The DUF4926 domain-containing protein from Eubacteriales presents a mixed chemical problem: hydrophobic side chains on its strands lie among acidic residues and lysines. A binder must cover the greasy surface without stranding charged groups away from water or a partner.

Target sequence: MYYKQVMLYAVRTPCGEDVIEGEFVGVRTKSGNEYYGILYDVGSEELKVVVVTDSDKEVSIKYSDIESLSPESKDF

Starting antibody Fv: VH: EVQLVESGAEVKKPGSSVKVSCKASGGTSPIYSYTWVRQAPGQGLEWVGGFFNIVDRRNYAQKFQGRVTITADESTSTAYMELTSLTSEDTAVYYCARRDYKADEYSIPWGQGTLVTVSS VL: DIQLTQSPSSLSASVGDRVTITCQASQDIEGFLNWYQQKPGKAPNLLIYDASKLQTGVPSRFRGSGSGTDFTFTISSLQPEDIATYYCQQKYSSPWTFGQGTRLEIK

Predicted starting complex, target first:
Amino acid sequence: MYYKQVMLYAVRTPCGEDVIEGEFVGVRTKSGNEYYGILYDVGSEELKVVVVTDSDKEVSIKYSDIESLSPESKDF
Amino acid sequence: EVQLVESGAEVKKPGSSVKVSCKASGGTSPIYSYTWVRQAPGQGLEWVGGFFNIVDRRNYAQKFQGRVTITADESTSTAYMELTSLTSEDTAVYYCARRDYKADEYSIPWGQGTLVTVSS
Amino acid sequence: DIQLTQSPSSLSASVGDRVTITCQASQDIEGFLNWYQQKPGKAPNLLIYDASKLQTGVPSRFRGSGSGTDFTFTISSLQPEDIATYYCQQKYSSPWTFGQGTRLEIK
Repeated sequence: MYYKQVMLYAVRTPCGEDVIEGEFVGVRTKSGNEYYGILYDVGSEELKVVVVTDSDKEVSIKYSDIESLSPESKDF
Repeated sequence: EVQLVESGAEVKKPGSSVKVSCKASGGTSPIYSYTWVRQAPGQGLEWVGGFFNIVDRRNYAQKFQGRVTITADESTSTAYMELTSLTSEDTAVYYCARRDYKADEYSIPWGQGTLVTVSS
Repeated sequence: DIQLTQSPSSLSASVGDRVTITCQASQDIEGFLNWYQQKPGKAPNLLIYDASKLQTGVPSRFRGSGSGTDFTFTISSLQPEDIATYYCQQKYSSPWTFGQGTRLEIK
């Protein structure tokens, strides 16, 4: 076991909650899609999630298309 | 850029096991996955299985279920694929590939391949 | 399992030619399709991910398009170093599967 420093970005939701890269998240889009996975890239206009159920699909979601974003349990 | 170096070629007898290592170096991410793919001589690419570290998820192709184990050692940045009960049909080059989930780049480096030869 | 069928299985072309390879999936895989190049004796090298996006450092003569079940890989002007076998691969669902490969040779 060893310790190592990392740098992680966070996205702040409209309600003031910070969601950090590496967290398991649920994202519901205004266009009607739902994504559950690991938030791995917080960009200036969009975020990226890897859906880790069995295929490692990577999706980019513009902030303007997000209806809700929340931390989720990785027990699924 | 991440580089992957696999362990050396192996010659094995039927019924034995092999464990191939894949060491990552360079700018790695705390969020990553490994993929193992093999290629028999003169044949196409065949997915063996994968590992995703954050959720500790392992998936194997059905034909390898019960014979393959994929592991990783975070402290050495090394992944392993162990295949048991070898037959001549397992003669192939075994490749590892790694995806580090980080900003700005999409890159999937591959190891150089490990030839495993199974013969009596 | 999702089967991927490439066409053609092999082809010969001249330097400067436009080369087109297709990949057909047995079911809708949205855009979750990658294209790999493999030269003899070497590991596969990712060229295109998610149907149309180039891996960093890949020359712009390589292009991908398509969604759903029908995908196309194109080399706009064939170069001598493009002699290789090309594979499509889906990452829509486990198990991940590859097309049978397309061997490209120079006339």

Binder residues carry H: for the heavy chain or L: for the light chain, target residues have no prefix, and numbering is sequential along each chain. All structures and effects on binding come from a computational model, and none is measured.

At the start, the heavy chain covers I38, Y40, V50 and V52 and forms salt bridges with D56 and E58, while the light chain meets the stretch from D54 to E58. Each step is compared with the baseline, the best design so far.

Problem: Give a verdict on H:F52L with L:F32Y: tighter, looser, or the same binding?

Solution: Looser, by prediction. In CDR-H2, H:F52 lies against V50, V52 and D56, whereas leucine reaches only V52. In CDR-L1, either aromatic ring rests on K57. The reduced heavy-chain coverage is the likelier cause, and the starting design remains the baseline.

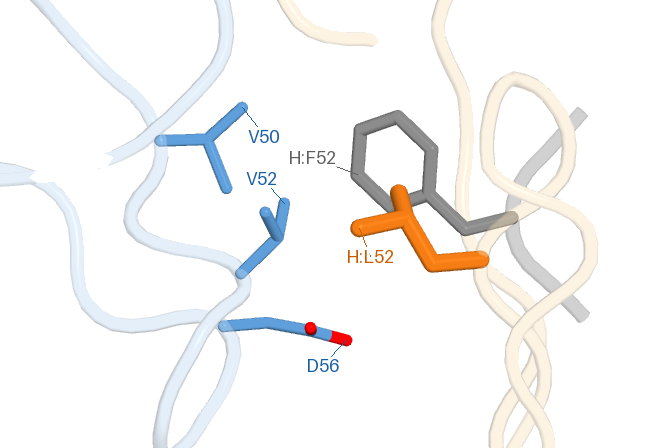
H:F52L beside V50, V52 and D56, with the old side chain gray, the new one orange and target residues blue. Only one of the repeated predictions is pictured each time, with dashes for its possible hydrogen bonds; a bond that most other predictions lack is treated as absent in the text.

Problem: Suppose H:N59G and H:Y101R are introduced. What happens to binding?

Solution: It is predicted to weaken greatly. H:N59 only grazes D54, but H:Y101 in CDR-H3 sits against Y40, V50 and E58. The variant cannot be placed reliably on the target, so blaming the lost ring is only an inference. Neither substitution is kept.

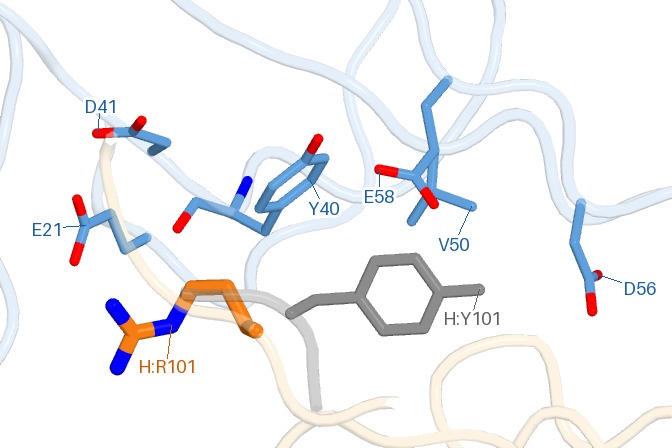
H:Y101R overlaid on the earlier pose, near Y40, V50 and E58.

Problem: Does L:F32Y with L:S94Y strengthen or weaken the complex?

Solution: It strengthens the modelled complex, and both substitutions enter the baseline. In CDR-L3, L:S94 touches D54, while the larger tyrosine lies along S55 and D56 and hydrogen-bonds to D56. L:Y32 keeps the contact with K57. The new bond may outweigh losses elsewhere, including L:K91's bond to the D56 backbone, but this step isolates neither substitution.

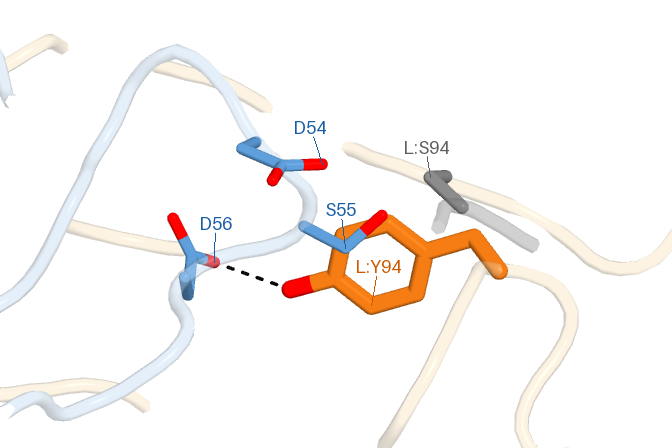
L:S94Y with D54, S55 and D56.

Problem: Do H:R57H and H:Y101F disrupt association with the target?

Solution: No, predicted association is about the same, and the baseline stands. Histidine gives up H:R57's salt bridge to D56 and hydrogen bond to the V52 backbone, touching F76 instead. H:F101 still meets Y40, V50 and E58, which suggests that the ring matters more there than the hydroxyl.

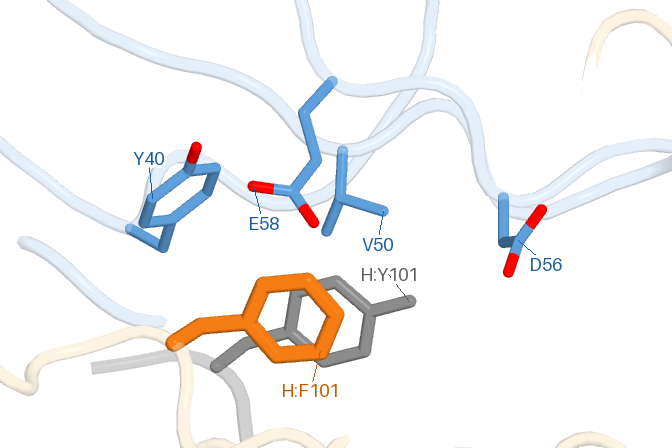
H:Y101F among Y40, V50, D56 and E58.

Problem: True or false: H:Y101R with H:D104E makes a weaker binder.

Solution: True, it is predicted to be far weaker, and both are dropped. The binder shifts, and H:R101 leaves the tyrosine's site for Y9, E21 and D41, forming a salt bridge with E21. H:E104 bonds to S44, where H:D104 bonds through its backbone to D41. These new polar contacts apparently cannot replace the seated ring.

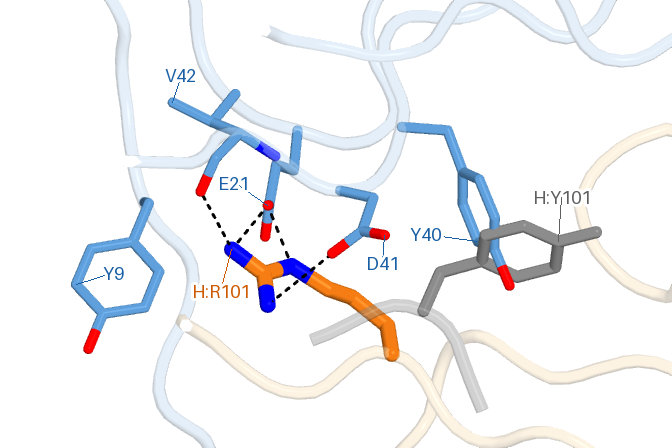
H:Y101R near Y9, E21, Y40 and D41, with the old binder overlaid on the new pose.

Problem: Could you say whether H:F52Y with L:Y32E is likely to hurt the interaction?

Solution: Yes, it is expected to hurt badly, so the baseline holds. H:F52 contacts V50 and D56, and L:Y32 contacts K57, but the variant has no dependable placement. A hydroxyl may fit poorly beside V50, or K57 may prefer a ring to lean on; neither idea is tested alone.

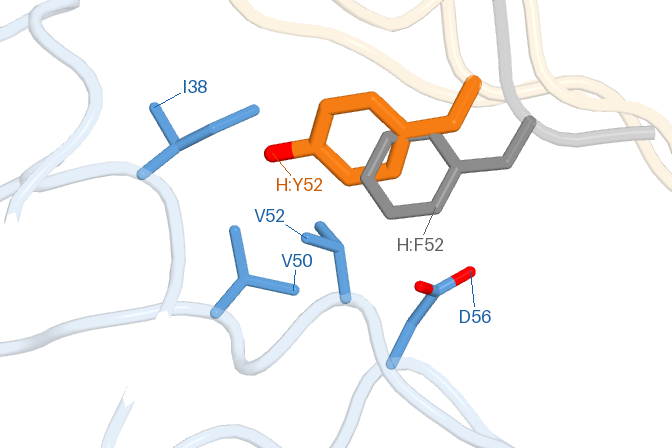
H:F52Y with I38, V50, V52 and D56.

Problem: What is the verdict on H:V55M: tighter, looser, or the same?

Solution: Tighter in the model, and it joins the baseline. This CDR-H2 valine touches V52 and F76, while methionine keeps V52 and reaches F24 in place of F76. Its long, flexible, nonpolar side chain plausibly spans that hydrophobic patch better. The gain belongs to this substitution alone.

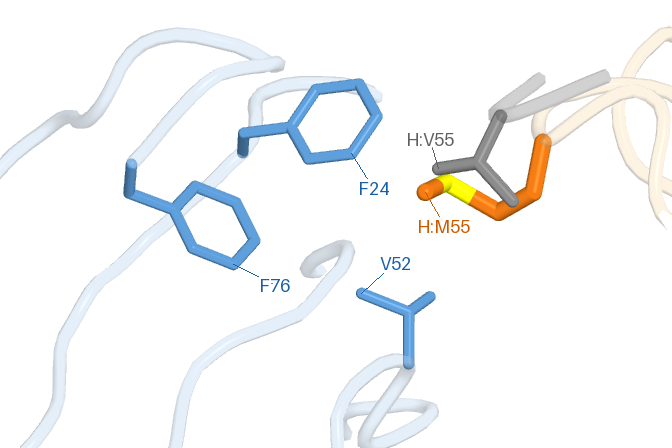
H:V55M beside F24, V52 and F76.

Problem: Suppose the binder receives H:I54F and H:R57N. How does binding respond?

Solution: It is predicted to fall sharply, and neither is retained. H:I54 contacts F24 and I38 and bonds through its backbone to K74. Phenylalanine touches I38 and K74 but loses F24 and that bond. The short, neutral H:N57 scarcely reaches D56, so the salt bridge disappears. Since that bridge is also lost in the roughly neutral H:R57H step, it is probably not the whole explanation.

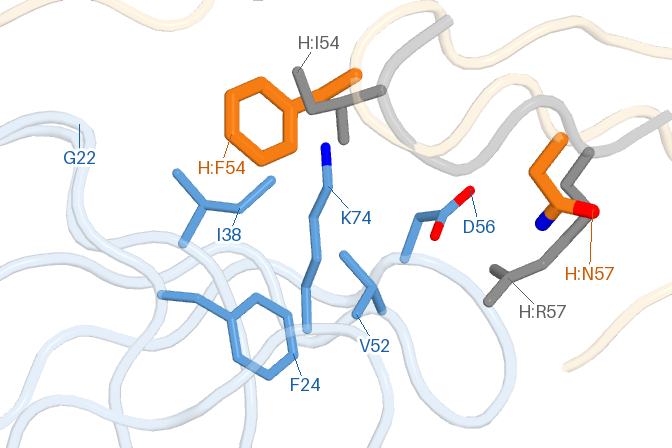
H:I54F and H:R57N with F24, I38, V52, D56 and K74.

Problem: Do L:Y92H and L:S93G strengthen or weaken the complex?

Solution: They do neither appreciably in the prediction, leaving the baseline as it is. Histidine, like tyrosine, lies against K57 with a hydrogen bond, and L:E30 gains a salt bridge to that lysine. Serine or glycine at L:93 merely brushes S55. The added charge pair brings no evident benefit.

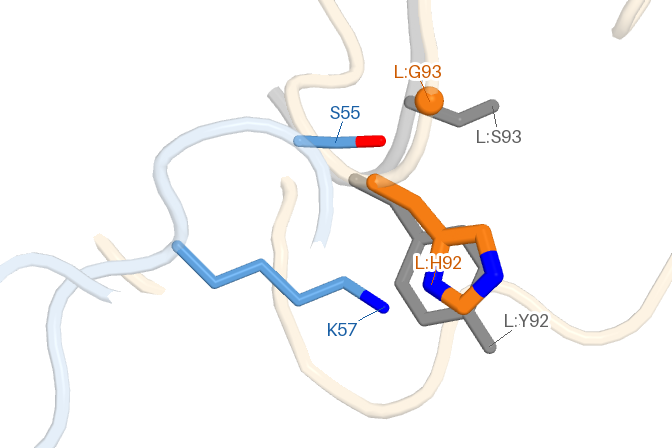
L:Y92H and L:S93G beside S55 and K57.

Problem: Does H:R99K with H:A103Y disrupt association?

Solution: Yes, computed association weakens, and the pair is set aside. Lysine preserves the salt bridge from H:99 to E58. Tyrosine trades alanine's contact with D41 for Y9, V42 and G43, while H:F52 loses touch with D56. The contacts do not clearly explain the decline.

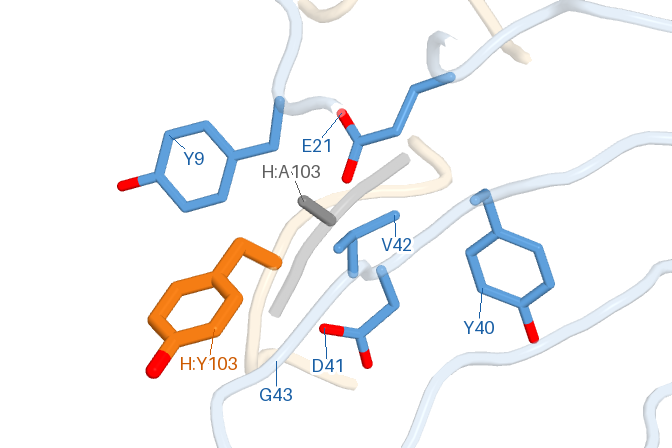
H:A103Y near Y9, D41, V42 and G43.

Problem: True or false: H:M55L with L:Y94K weakens binding.

Solution: True, predicted binding weakens, so neither is adopted. Leucine retains F24 and V52 and adds I38. Lysine stays beside S55 and replaces tyrosine's packing and hydrogen bond at D56 with a salt bridge. Both look reasonable, but an exposed charge pair may repay less than a fitted ring, or branching may suit H:55 poorly.

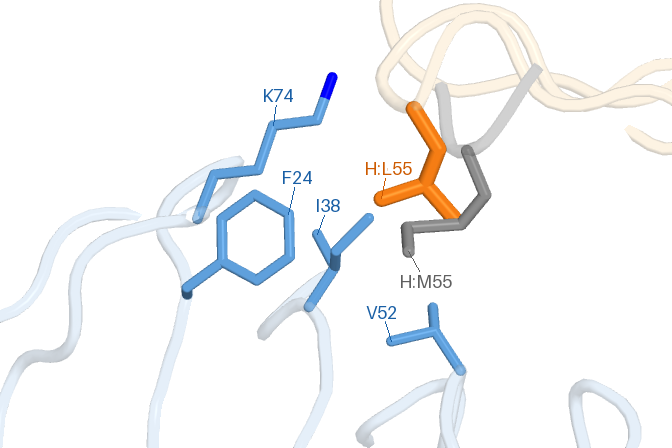
H:M55L with F24, I38, V52 and K74.

Problem: Could you tell me whether H:A103R with H:D104G is likely to hurt the interaction?

Solution: No, it is predicted to help, and both are carried forward. Alanine touches only D41, whereas arginine also reaches Y9, forms a salt bridge with E21 and makes a backbone-to-backbone hydrogen bond with Y40. Glycine keeps the backbone bond to D41 while removing a carboxylate close to that acid. Both plausibly suit this negative patch, though their shares are unknown.

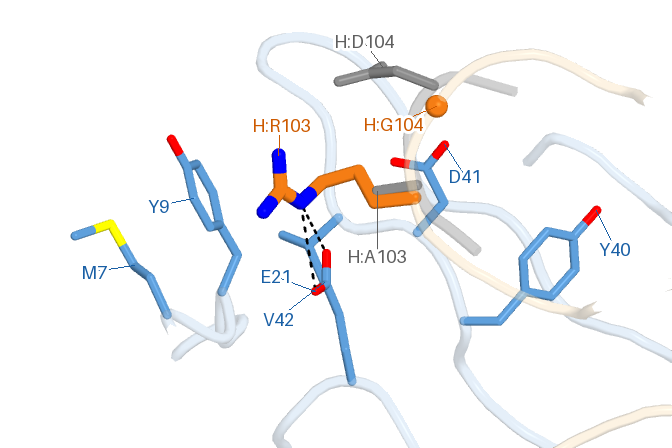
H:A103R and H:D104G near Y9, E21, Y40 and D41.

Problem: Give a verdict on H:M55I with L:Y94S: tighter, looser, or unchanged?

Solution: Looser, the model predicts, and the baseline stays. Isoleucine still meets F24 and V52 and adds F76. Serine returns to D54, giving up tyrosine's contacts with S55 and D56, and H:G104 loses its bond to D41. The smaller light-chain footprint is a plausible cause, though isoleucine may contribute.

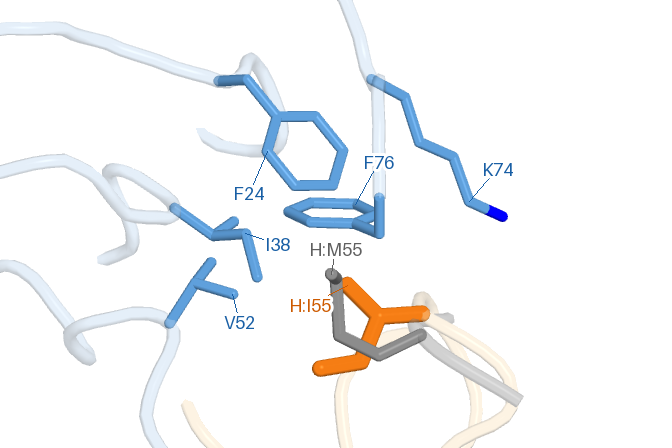
H:M55I beside F24, V52 and F76.

Problem: Suppose H:M55Y is introduced alone. What happens to binding?

Solution: It is expected to weaken, so methionine stays. Tyrosine touches F24 but loses V52. Elsewhere, H:I31 parts from I38 and H:R103 loses its backbone bond with Y40. A rigid ring seems to fit this patch less well than a flexible chain.

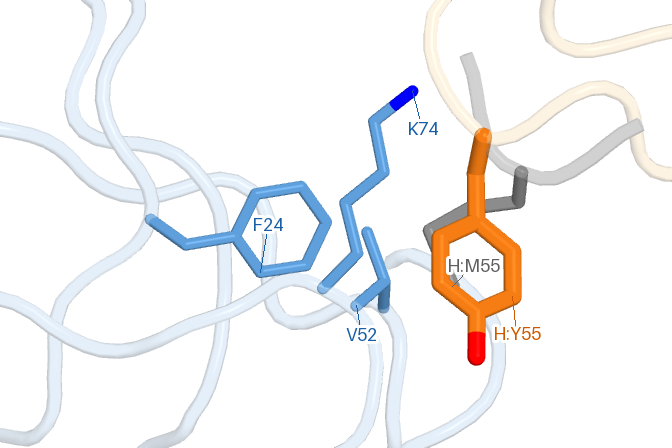
H:M55Y with F24, V52 and K74.

Problem: Does H:Y101R with L:Y94R strengthen or weaken the complex?

Solution: It greatly weakens the predicted complex and is not kept. The step removes the rings that meet Y40, V50 and E58 on one side and S55 and D56 on the other, and no trustworthy arrangement emerges. Nearby acids are apparently not enough to make arginine a good replacement.

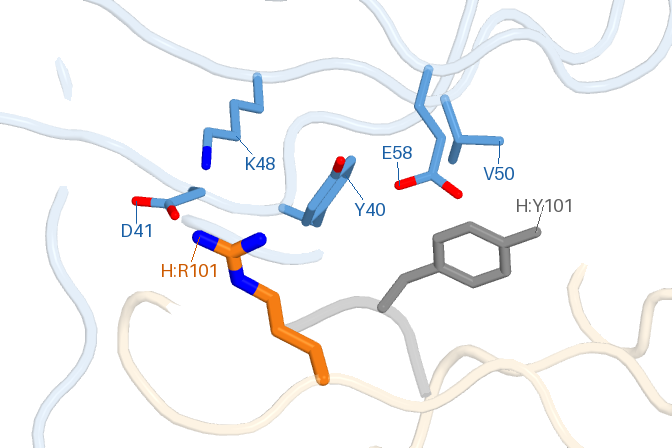
H:Y101R overlaid on the earlier pose, near Y40, K48, V50 and E58.

Problem: Do H:I54D and L:Y94H disrupt association?

Solution: Yes, modelled association suffers, and the baseline is unchanged. Aspartate gains a salt bridge with K74 but loses F24 and puts a charge against the nonpolar I38, probably at a cost in hydration. Histidine holds S55 but lacks tyrosine's hydrogen bond to D56. Either change could be responsible.

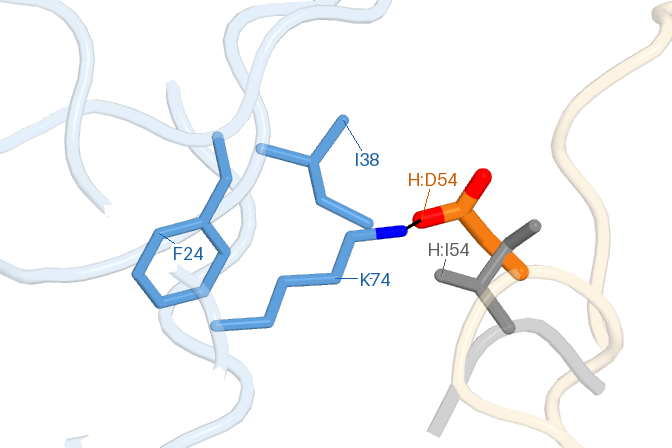
H:I54D beside F24, I38 and K74.

Problem: True or false: H:Y101N with L:S93Y makes a weaker binder.

Solution: True, far weaker by prediction, and both are discarded. Asparagine hydrogen-bonds to E21 and Y40 but leaves V50 and E58, while L:Y93 settles against S55, which serine only skims. The binder moves, separating H:I31 from I38 and H:F52 from V52. This again suggests that a ring at H:101 positions the whole interface.

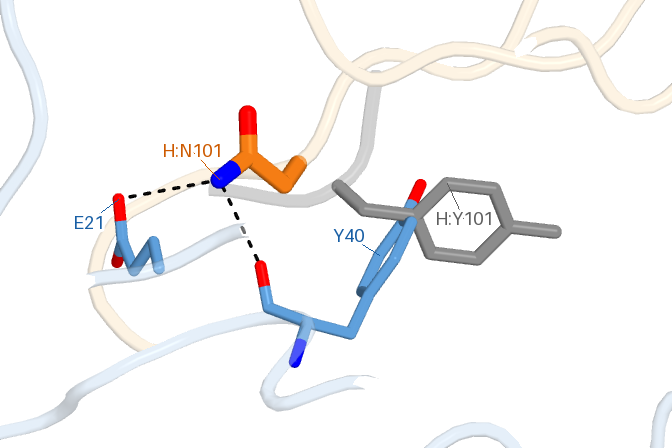
H:Y101N near E21 and Y40, with the old binder overlaid on the new pose.

Problem: Could you say whether L:Y92W is likely to hurt the interaction?

Solution: No, the predicted interaction stays about the same, and tyrosine is retained. Tryptophan keeps both the packing against K57 and the backbone hydrogen bond to it, while L:Y32 gains a bond to the E58 backbone. The larger ring seems to offer little extra.

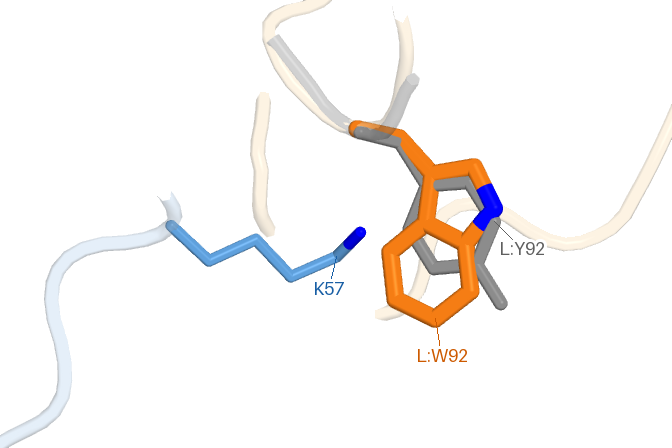
L:Y92W beside K57.

The best design overall carries H:V55M, H:A103R, H:D104G, L:F32Y and L:S94Y. It is predicted to bind far better than the start, with a confidently modelled interface.

Final sequence: VH: EVQLVESGAEVKKPGSSVKVSCKASGGTSPIYSYTWVRQAPGQGLEWVGGFFNIMDRRNYAQKFQGRVTITADESTSTAYMELTSLTSEDTAVYYCARRDYKRGEYSIPWGQGTLVTVSS VL: DIQLTQSPSSLSASVGDRVTITCQASQDIEGYLNWYQQKPGKAPNLLIYDASKLQTGVPSRFRGSGSGTDFTFTISSLQPEDIATYYCQQKYSYPWTFGQGTRLEIK

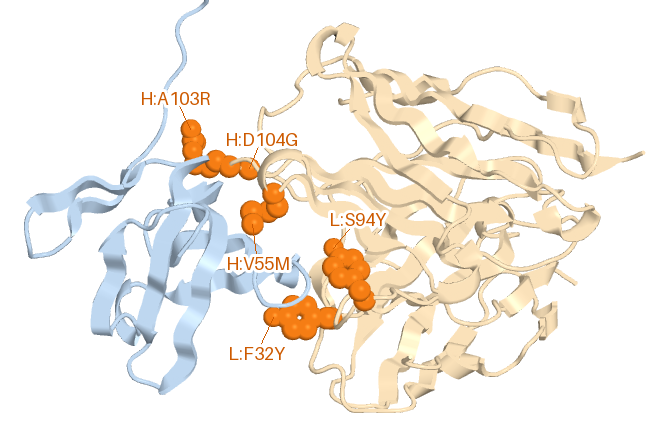
The final complex, with the target pale blue, the binder pale orange and side chains that differ from the start as orange spheres.

The predictions favor an aromatic ring at H:101 against Y40, V50 and E58, together with a hydrophobic CDR-H2: phenylalanine at H:52 over V50 and V52, isoleucine at H:54 over F24 and I38, and methionine at H:55 between F24 and V52. Of these preferences, only the methionine is supported by substitutions made alone.

Around that core, they favor arginines at H:57, H:99 and H:103 facing D56, E58 and E21 respectively, and glycine in place of an acid at H:104 near D41. On the light chain, they favor tyrosine at L:94 bonding to D56, and rings at L:32 and L:92 beside K57, with L:92 tolerating several kinds.

The changes to avoid are those that trade hydrophobic or aromatic packing for charge or a small polar group, above all at H:101, and a bulky ring at H:55. Against this target, a new salt bridge accompanies better predicted binding only when the existing hydrophobic and aromatic side chains stay in place.